Researcher: The target is an AraC family transcriptional regulator from Bacteroidales, possibly a single domain: MASFRKGTHINPKEITITSLDEKLIQKALECIEKNMDNTEYNVEALSADMGLERSSLYRKMQAIAGQTPTEFMRSIRLKRAARLLESGQYSVQEISWMVGFNTPRYFSSYFKEMFGMTPSAYAARNRKQA

The starting nanobody is: QVQLQESGGGLVAAGGSLRLSCAASGNVLIINNMGWYRQAPGKERELVASINPPGETAYADSVKGRFTISRDNAKNTVYLAMASLKPEDTAVYYCAASLSSLPLEGMRSSDYYAYWGQGTQVTVSS

A model of the two together, with the target as the first chain:
Amino acid sequence: MASFRKGTHINPKEITITSLDEKLIQKALECIEKNMDNTEYNVEALSADMGLERSSLYRKMQAIAGQTPTEFMRSIRLKRAARLLESGQYSVQEISWMVGFNTPRYFSSYFKEMFGMTPSAYAARNRKQA
Amino acid sequence: QVQLQESGGGLVAAGGSLRLSCAASGNVLIINNMGWYRQAPGKERELVASINPPGETAYADSVKGRFTISRDNAKNTVYLAMASLKPEDTAVYYCAASLSSLPLEGMRSSDYYAYWGQGTQVTVSS
Repeated sequence: MASFRKGTHINPKEITITSLDEKLIQKALECIEKNMDNTEYNVEALSADMGLERSSLYRKMQAIAGQTPTEFMRSIRLKRAARLLESGQYSVQEISWMVGFNTPRYFSSYFKEMFGMTPSAYAARNRKQA
Repeated sequence: QVQLQESGGGLVAAGGSLRLSCAASGNVLIINNMGWYRQAPGKERELVASINPPGETAYADSVKGRFTISRDNAKNTVYLAMASLKPEDTAVYYCAASLSSLPLEGMRSSDYYAYWGQGTQVTVSS
């Protein structure tokens, strides 16, 4: 086990996806989508909805997506936010609520971490590139 | 489930241009990195270009400066604009999508990609 590389790099040979792995991720997405704007929907709730112990969900998501369940859920919310920003129909604050963040500051911080720019900059960049 | 459907292939003279499209449907929010691969008869499938959700790109050396990958997240579609086509670009081109968010430079093997389209033929005549 290469502890130095834990959490930041996944060995290419360990990323072989089975049909069961795909179904697990699809079910997780369905659960998250039904609860997208629920700020209280957490990993405990997700694992319960999926019928898995939290430790089992953690192991499976790390193996499949290279993410913890918390990171996976947040990435889904942020990707939905990016699509909403591209639509031009909503303010950044409205979008933060729509994707389940109760504080716009945390939303903007996580969005910048994932996409390399603020939500406002992302929306402006996509208008320019259209 | 995620389905990928390519379009835009065909026959074109050397020096010409084509634009390939790949529409994704189904559970598209689980898709992270996407790419285009190609396979000529008797050869192994090779990465042509890849793109991540923010829009960063990577290209095979053989296509740099001639091909451009782009992504329209609102339409769930990835494009490959091909210019200055050569006979050696003749191949079946496949759209691919990954559940993984690894950096693009580390995702050259087709084994990283869980979803594949049926492919679209590009034939470049000399």

Where do they meet?

Modeller: On a largely helical surface. In the binder's CDR1, Leu29 rests against target Leu29, Ile76 and Lys79, and Ile30 against target Ile25 and Leu29. Binder Asn32 and the backbones of Leu29 and Ile31 hydrogen-bond to that lysine. In CDR3, Leu99 meets target Ile25 and Ile64, and Tyr115 meets target Glu22.

Numbering is sequential along each chain, not an antibody scheme. All structures and outcomes here are computed predictions, with nothing measured experimentally.

Researcher: What do S101T and L102V do in CDR3?

Modeller: The variant ranks about level, so the start remains the working design. Binder residue 101 only grazes target Gln67 either way, and 102 has no steady partner. The pose shifts, trading contacts elsewhere without net benefit.

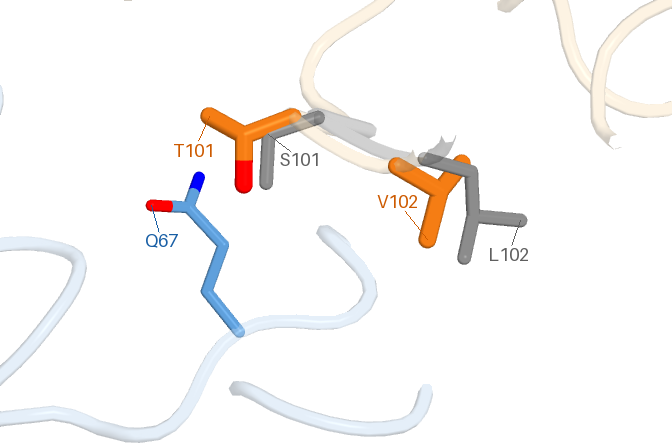
S101T and L102V near target Gln67, with the old binder overlaid on the new pose, old side chains gray, new ones orange and target residues blue. Here and below, any dashes link polar atoms that lie close in one sampled model; the discussion ignores those that don't recur across predictions.

Researcher: And I30V in CDR1?

Modeller: The ranking hardly moves. One carbon shorter, valine keeps target Ile25 but loses target Leu29, while a shifted pose brings binder Pro54 against target Met114. It is not adopted.

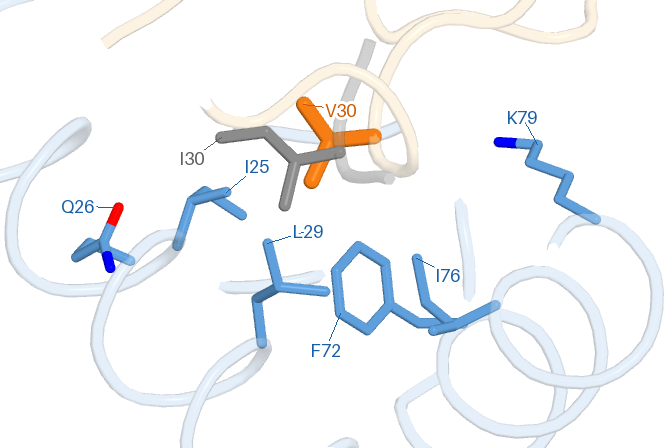
I30V among target Ile25, Leu29 and Phe72.

Researcher: What about I30W with I31W?

Modeller: That ranks far worse. No reliable pose emerges, so the new contacts are unknown. Two bulky indoles may not fit where CDR1 lies against target Ile25 and Lys79.

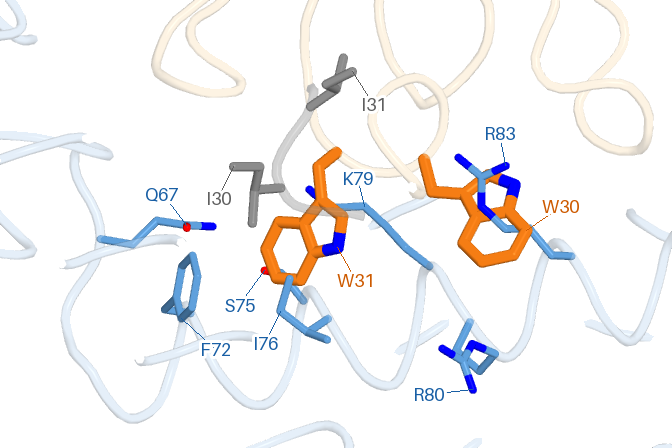
I30W and I31W overlaid on the earlier pose, near target Phe72, Ile76 and Lys79.

Researcher: How do N32R and P53D fare?

Modeller: They also rank far worse, leaving the binder's placement uncertain. Arginine replaces a hydrogen-bond partner of target Lys79 with a like charge, which could repel it. However, aspartate also adds charge in CDR2, where proline has no steady contact, so the blame cannot be assigned.

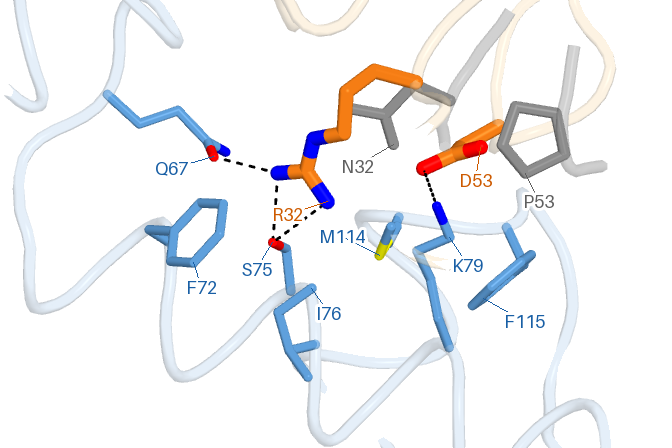
N32R and P53D with target Lys79, Met114 and Phe115.

Researcher: And I30V together with P53L?

Modeller: This ranks far better and becomes the working design. In a shifted pose, binder Leu53 reaches target Met114, Val30 sits against target Ile25 and Phe72, and Leu99 adds target Ala65. Since I30V alone changes little, the gain points to P53L, at least alongside valine. Leucine probably covers hydrophobic surface that proline leaves exposed.

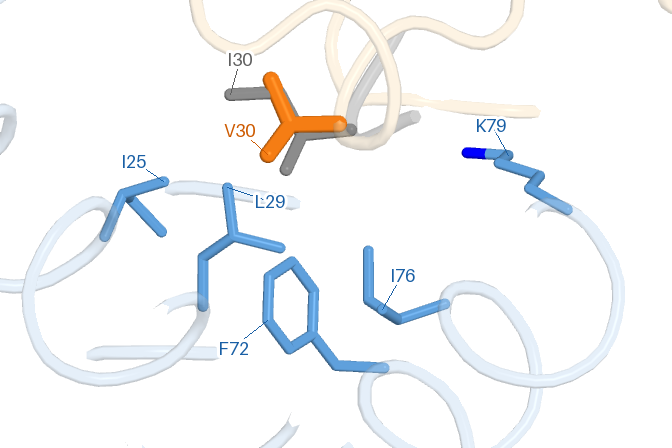
I30V near target Ile25 and Phe72, with the old binder overlaid on the new pose.

Researcher: What happens with S98G, S110G and Y113S in CDR3?

Modeller: The variant ranks better, and all three carry forward. Unlike the unengaged tyrosine, binder Ser113 touches target Ile17 and forms a backbone-to-backbone hydrogen bond with target Ile64. Binder residue 98 still lacks a partner, and 110 brushes target Glu14 instead of Phe4. The pose shifts, bringing framework Tyr37 and Glu44 against target Ile10 and His9. Smaller side chains may let the loop settle closer, though no single substitution is isolated.

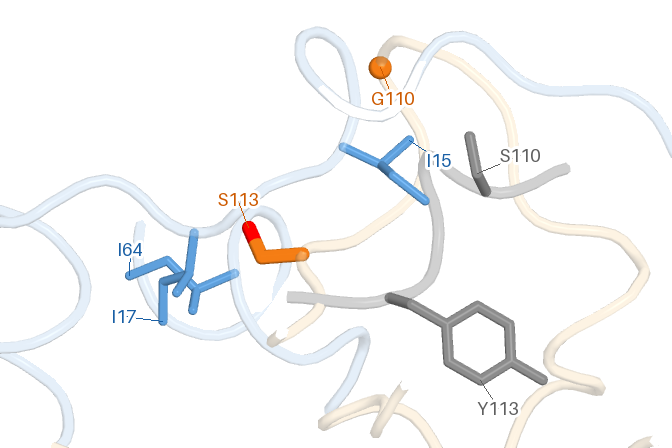
Y113S and S110G with target Ile15, Ile17 and Ile64, the old binder overlaid on the new pose.

Researcher: What about P54A in CDR2?

Modeller: It ranks better and joins the working design. Alanine keeps proline's contact with target Phe115, and neighbouring Leu53 now also leans on target Lys79. Removing the proline ring plausibly relaxes the backbone enough to seat that leucine.

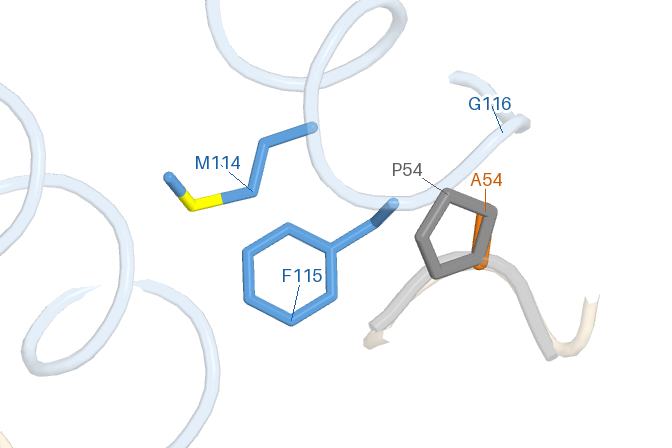
P54A beside target Met114, Phe115 and Gly116.

Researcher: And E105T with Y112H?

Modeller: There is no real change in rank, and neither is kept. Binder Thr105 contacts target Phe4 more fully than glutamate does, while His112 gives up tyrosine's contact with target Gly66 and only skims nearby residues. The effects may cancel, or both may be small.

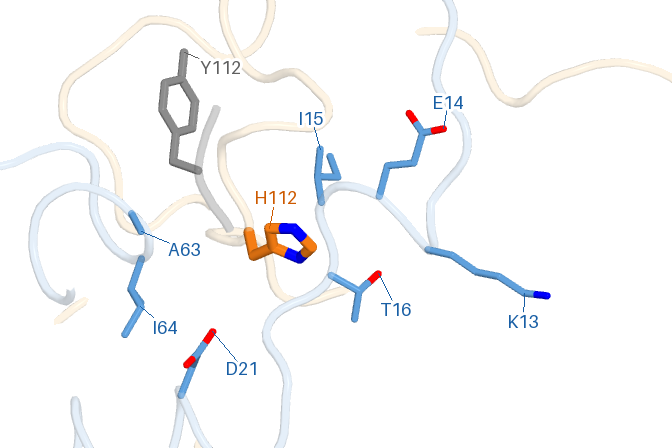
Y112H near target Ile15, Ala63 and Ile64.

Researcher: How about Y59T and S113T?

Modeller: They rank about even with the working design, which stays. Binder position 59, previously unengaged, gains backbone hydrogen bonds to target Ala2 and Phe4. Thr113 preserves serine's contacts and adds a hydrogen bond to the target's Ile64 backbone. The contacts do not explain why these extra bonds bring nothing.

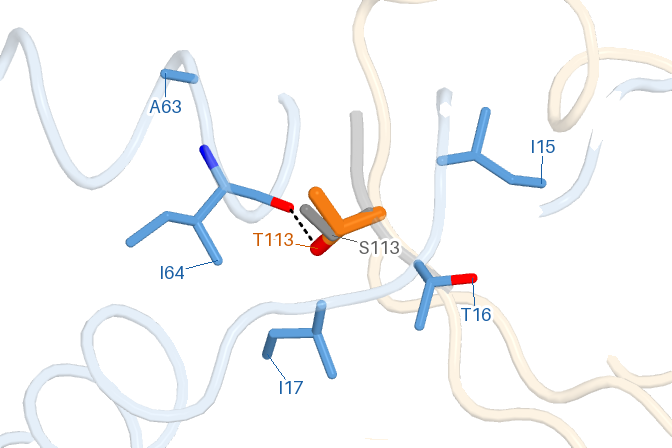
S113T with target Ile17 and Ile64.

Researcher: What does A54Y do?

Modeller: It ranks worse. Tyrosine spreads over target Met114 and Gly116 as well as Phe115, but framework Ala74 loses target Glu86. With alanine ahead of both proline and tyrosine, this position seems to suit a small residue that leaves the backbone free.

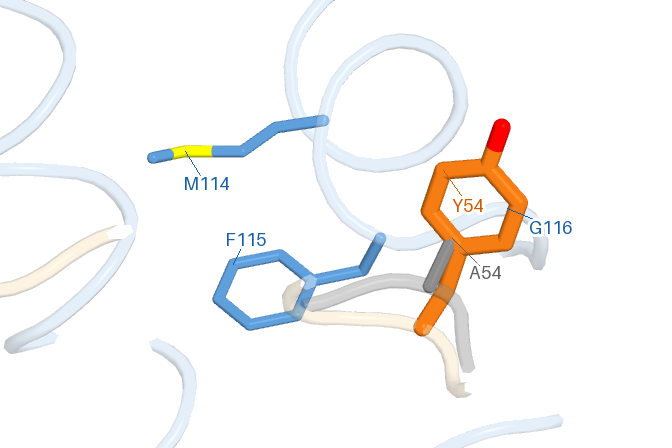
A54Y against target Met114, Phe115 and Gly116.

Researcher: And L53D, Y59R and S113I together?

Modeller: That combination ranks far worse. Binder Asp53 forms a salt bridge with target Lys79, but puts a charge against Met114 and Phe115, where shedding water is probably costly. Binder Ile113 loses the backbone bond to target Ile64, while Arg59 gains contacts at the target's N-terminus. Either 53 or 113 could account for the drop.

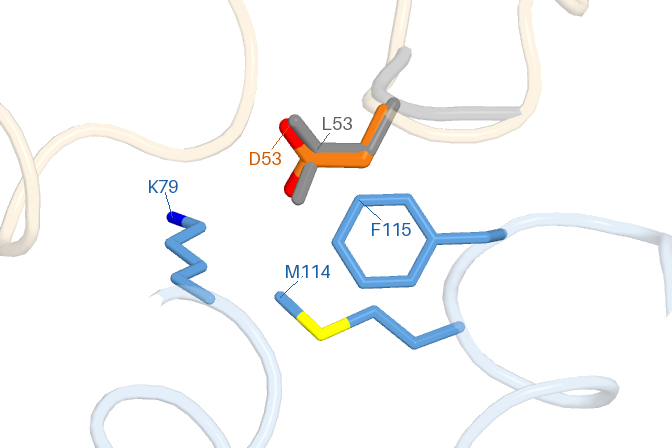
L53D among target Lys79, Met114 and Phe115.

Researcher: What about L29D, S113H and A114S?

Modeller: These rank worse. Binder Asp29 trades leucine's packing against target Ile76, Lys79 and Arg80 for a salt bridge to Arg83, and sits near the target's like-charged Glu33. Binder His113 loses the bond to target Ile64, and Ser114 keeps a backbone bond to target Ile17 but not Ile15. Each loss may contribute.

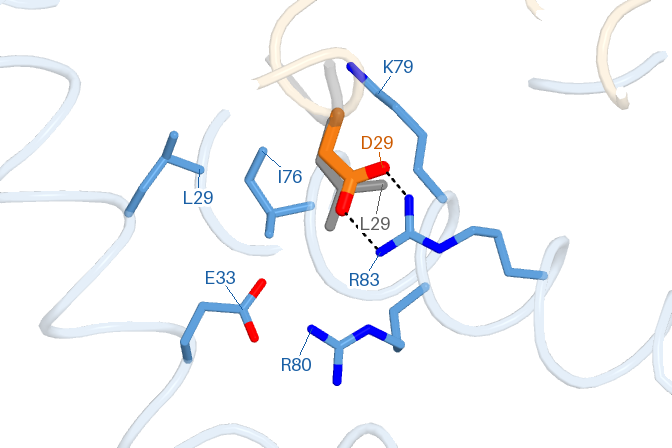
L29D near target Glu33, Ile76 and Arg83.

Researcher: How do Y59W and S109K compare?

Modeller: The rank is essentially unchanged, so neither is retained. Binder residue 59 has no steady contact as either tyrosine or tryptophan. Lys109 touches target Glu14 just as serine does, with no predicted salt bridge despite the opposite charges.

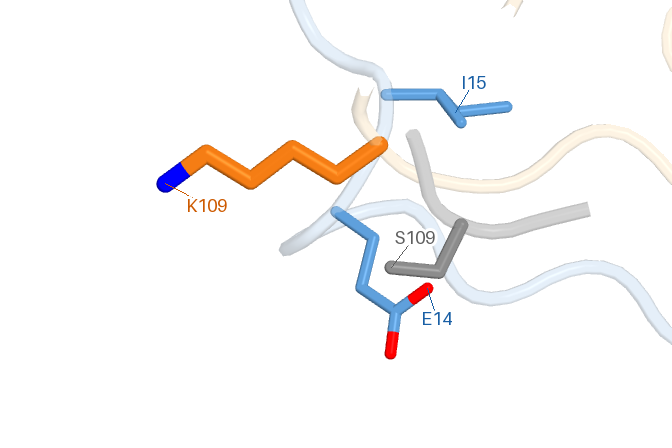
S109K beside target Glu14 and Ile15.

Researcher: And L29W with N32E?

Modeller: The pair ranks far worse. Binder Trp29 retains the backbone bond to target Lys79 but loses leucine's packing, and binder Asn27 and Val30 come away from target Leu29 and Ile25. Glu32 gains a salt bridge to the lysine and hydrogen bonds to target Gln67 and Ser75. Disturbed CDR1 packing seems to outweigh those gains, though either substitution could cause it.

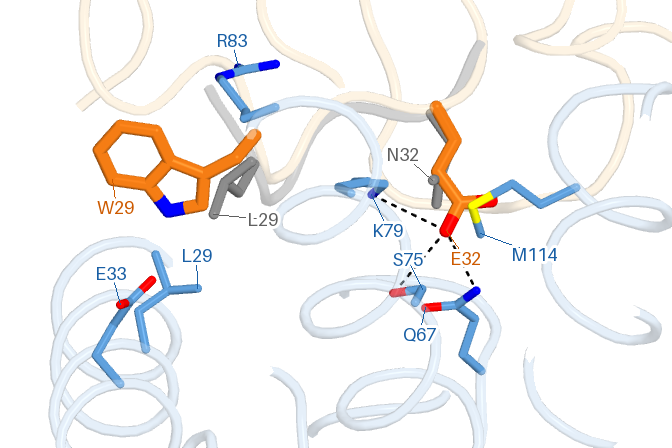
L29W and N32E with target Gln67, Ser75 and Lys79.

Researcher: What does M107F change?

Modeller: It ranks much the same, and methionine stays. Both side chains lie against target Ile15, suggesting that either hydrophobic shape serves.

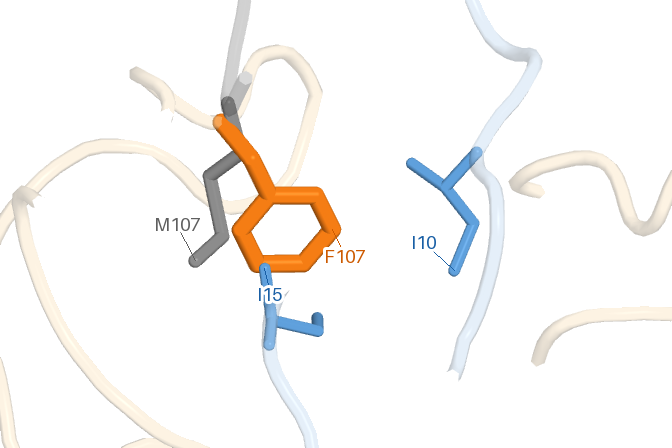
M107F near target Ile10 and Ile15.

Researcher: How do S50D, G110R and S113G fare?

Modeller: They rank on a par with the working design, and none carries forward. Binder residue 50, in CDR2, remains unengaged, and Arg110 only brushes target Glu14, as glycine does, while binder Ser109 comes away from it. Binder Gly113 gives up serine's packing against target Ile17 and Ile64 but keeps the backbone bond to Ile64, which suggests that the bond matters more than the packing.

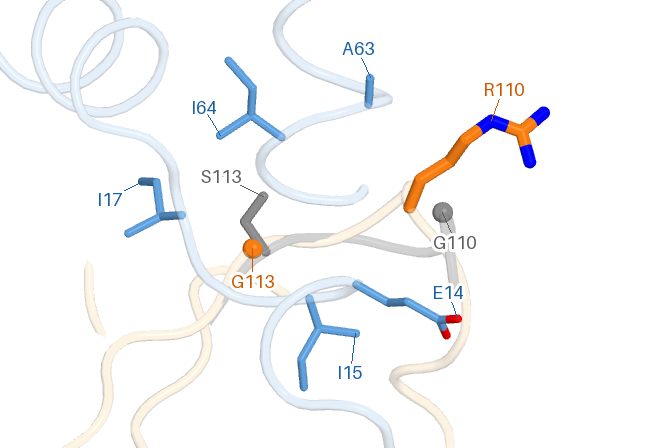
S113G and G110R with target Glu14, Ile17 and Ile64.

Researcher: And M107F combined with L29Y and Y112L?

Modeller: This variant ranks worse. Binder Tyr29 hydrogen-bonds to target Arg80 and reaches Arg83, but leaves Ile76. Binder Phe107 now merely grazes target Arg5, and Leu112 loses target Gly66. The binder's N-terminus also loses contacts with target Glu22. As M107F is neutral alone, the other substitutions or the combination are the likelier cause.

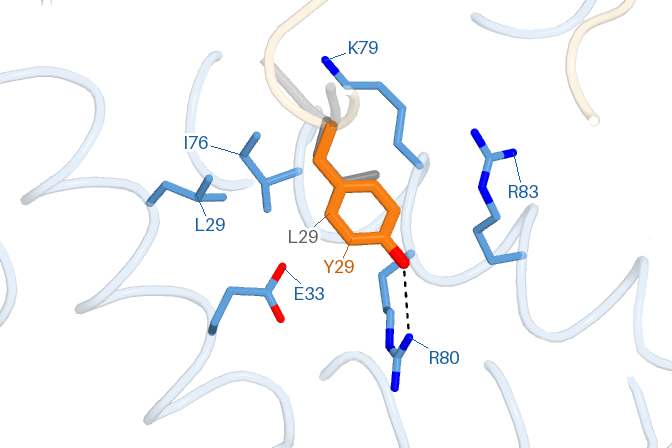
L29Y among target Ile76, Lys79, Arg80 and Arg83.

Researcher: What about Y115D?

Modeller: On its own, it ranks far worse. Tyrosine lies against target Ile17 and Glu22, whereas aspartate holds no steady contact. The pose shifts, binder Gln1 and Val2 lose their backbone bonds to target Glu22, and Leu99 leaves target Ile25. The ring probably anchors this region, and Glu22 may repel a carboxylate.

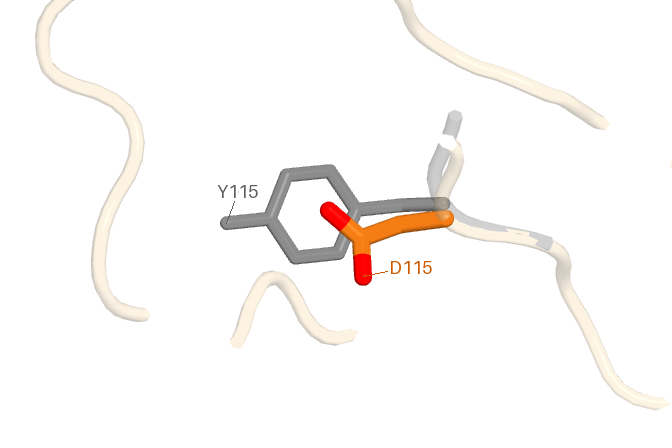
Y115D, with the old binder overlaid on the new pose and no target residue near enough to draw.

Researcher: Which design comes out best overall?

Modeller: The one carrying I30V, P53L, P54A, S98G, S110G and Y113S. It ranks far better than the start, with a confidently predicted interface: QVQLQESGGGLVAAGGSLRLSCAASGNVLVINNMGWYRQAPGKERELVASINLAGETAYADSVKGRFTISRDNAKNTVYLAMASLKPEDTAVYYCAAGLSSLPLEGMRSGDYSAYWGQGTQVTVSS

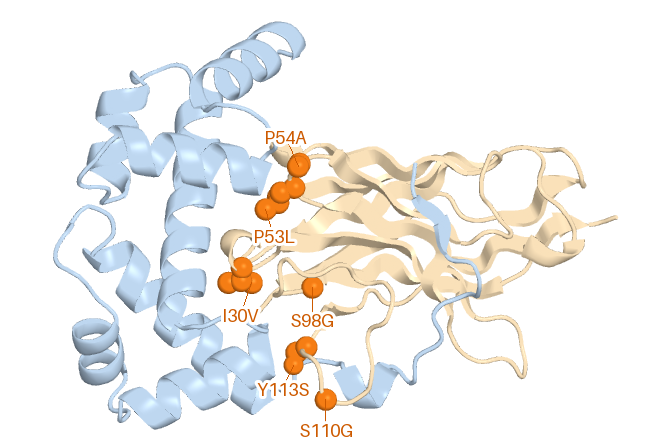
The whole final complex, with the target pale blue, the binder pale orange and side chains that differ from the start as orange spheres.

Researcher: So what does this target want from a binder?

Modeller: The predictions favor fitted hydrophobic contacts supported by backbone hydrogen bonds. In CDR1, that means Leu29 against target Ile76, valine or isoleucine at 30 against target Ile25, and hydrogen bonds from Asn32 and the backbone to target Lys79. In CDR2, they favor Leu53 on target Met114 and Phe115, with a small alanine at 54.

In CDR3, they favor aromatic Tyr115 against target Ile17 and Glu22, with Leu99 on target Ile25. Binder position 113 appears to need a compact residue: serine, threonine and glycine all keep the backbone bond to target Ile64, while tyrosine, isoleucine and histidine lack it. Framework contacts along target residues 8 to 16 extend the interface.

They disfavor aspartate at binder 115 and tyrosine at 54. Large rings at 29 to 31 and charges at 29, 32 or 53 also look risky, though that evidence comes only from combined substitutions. New salt bridges do not rescue predicted binding in variants that lose established packing or backbone bonds.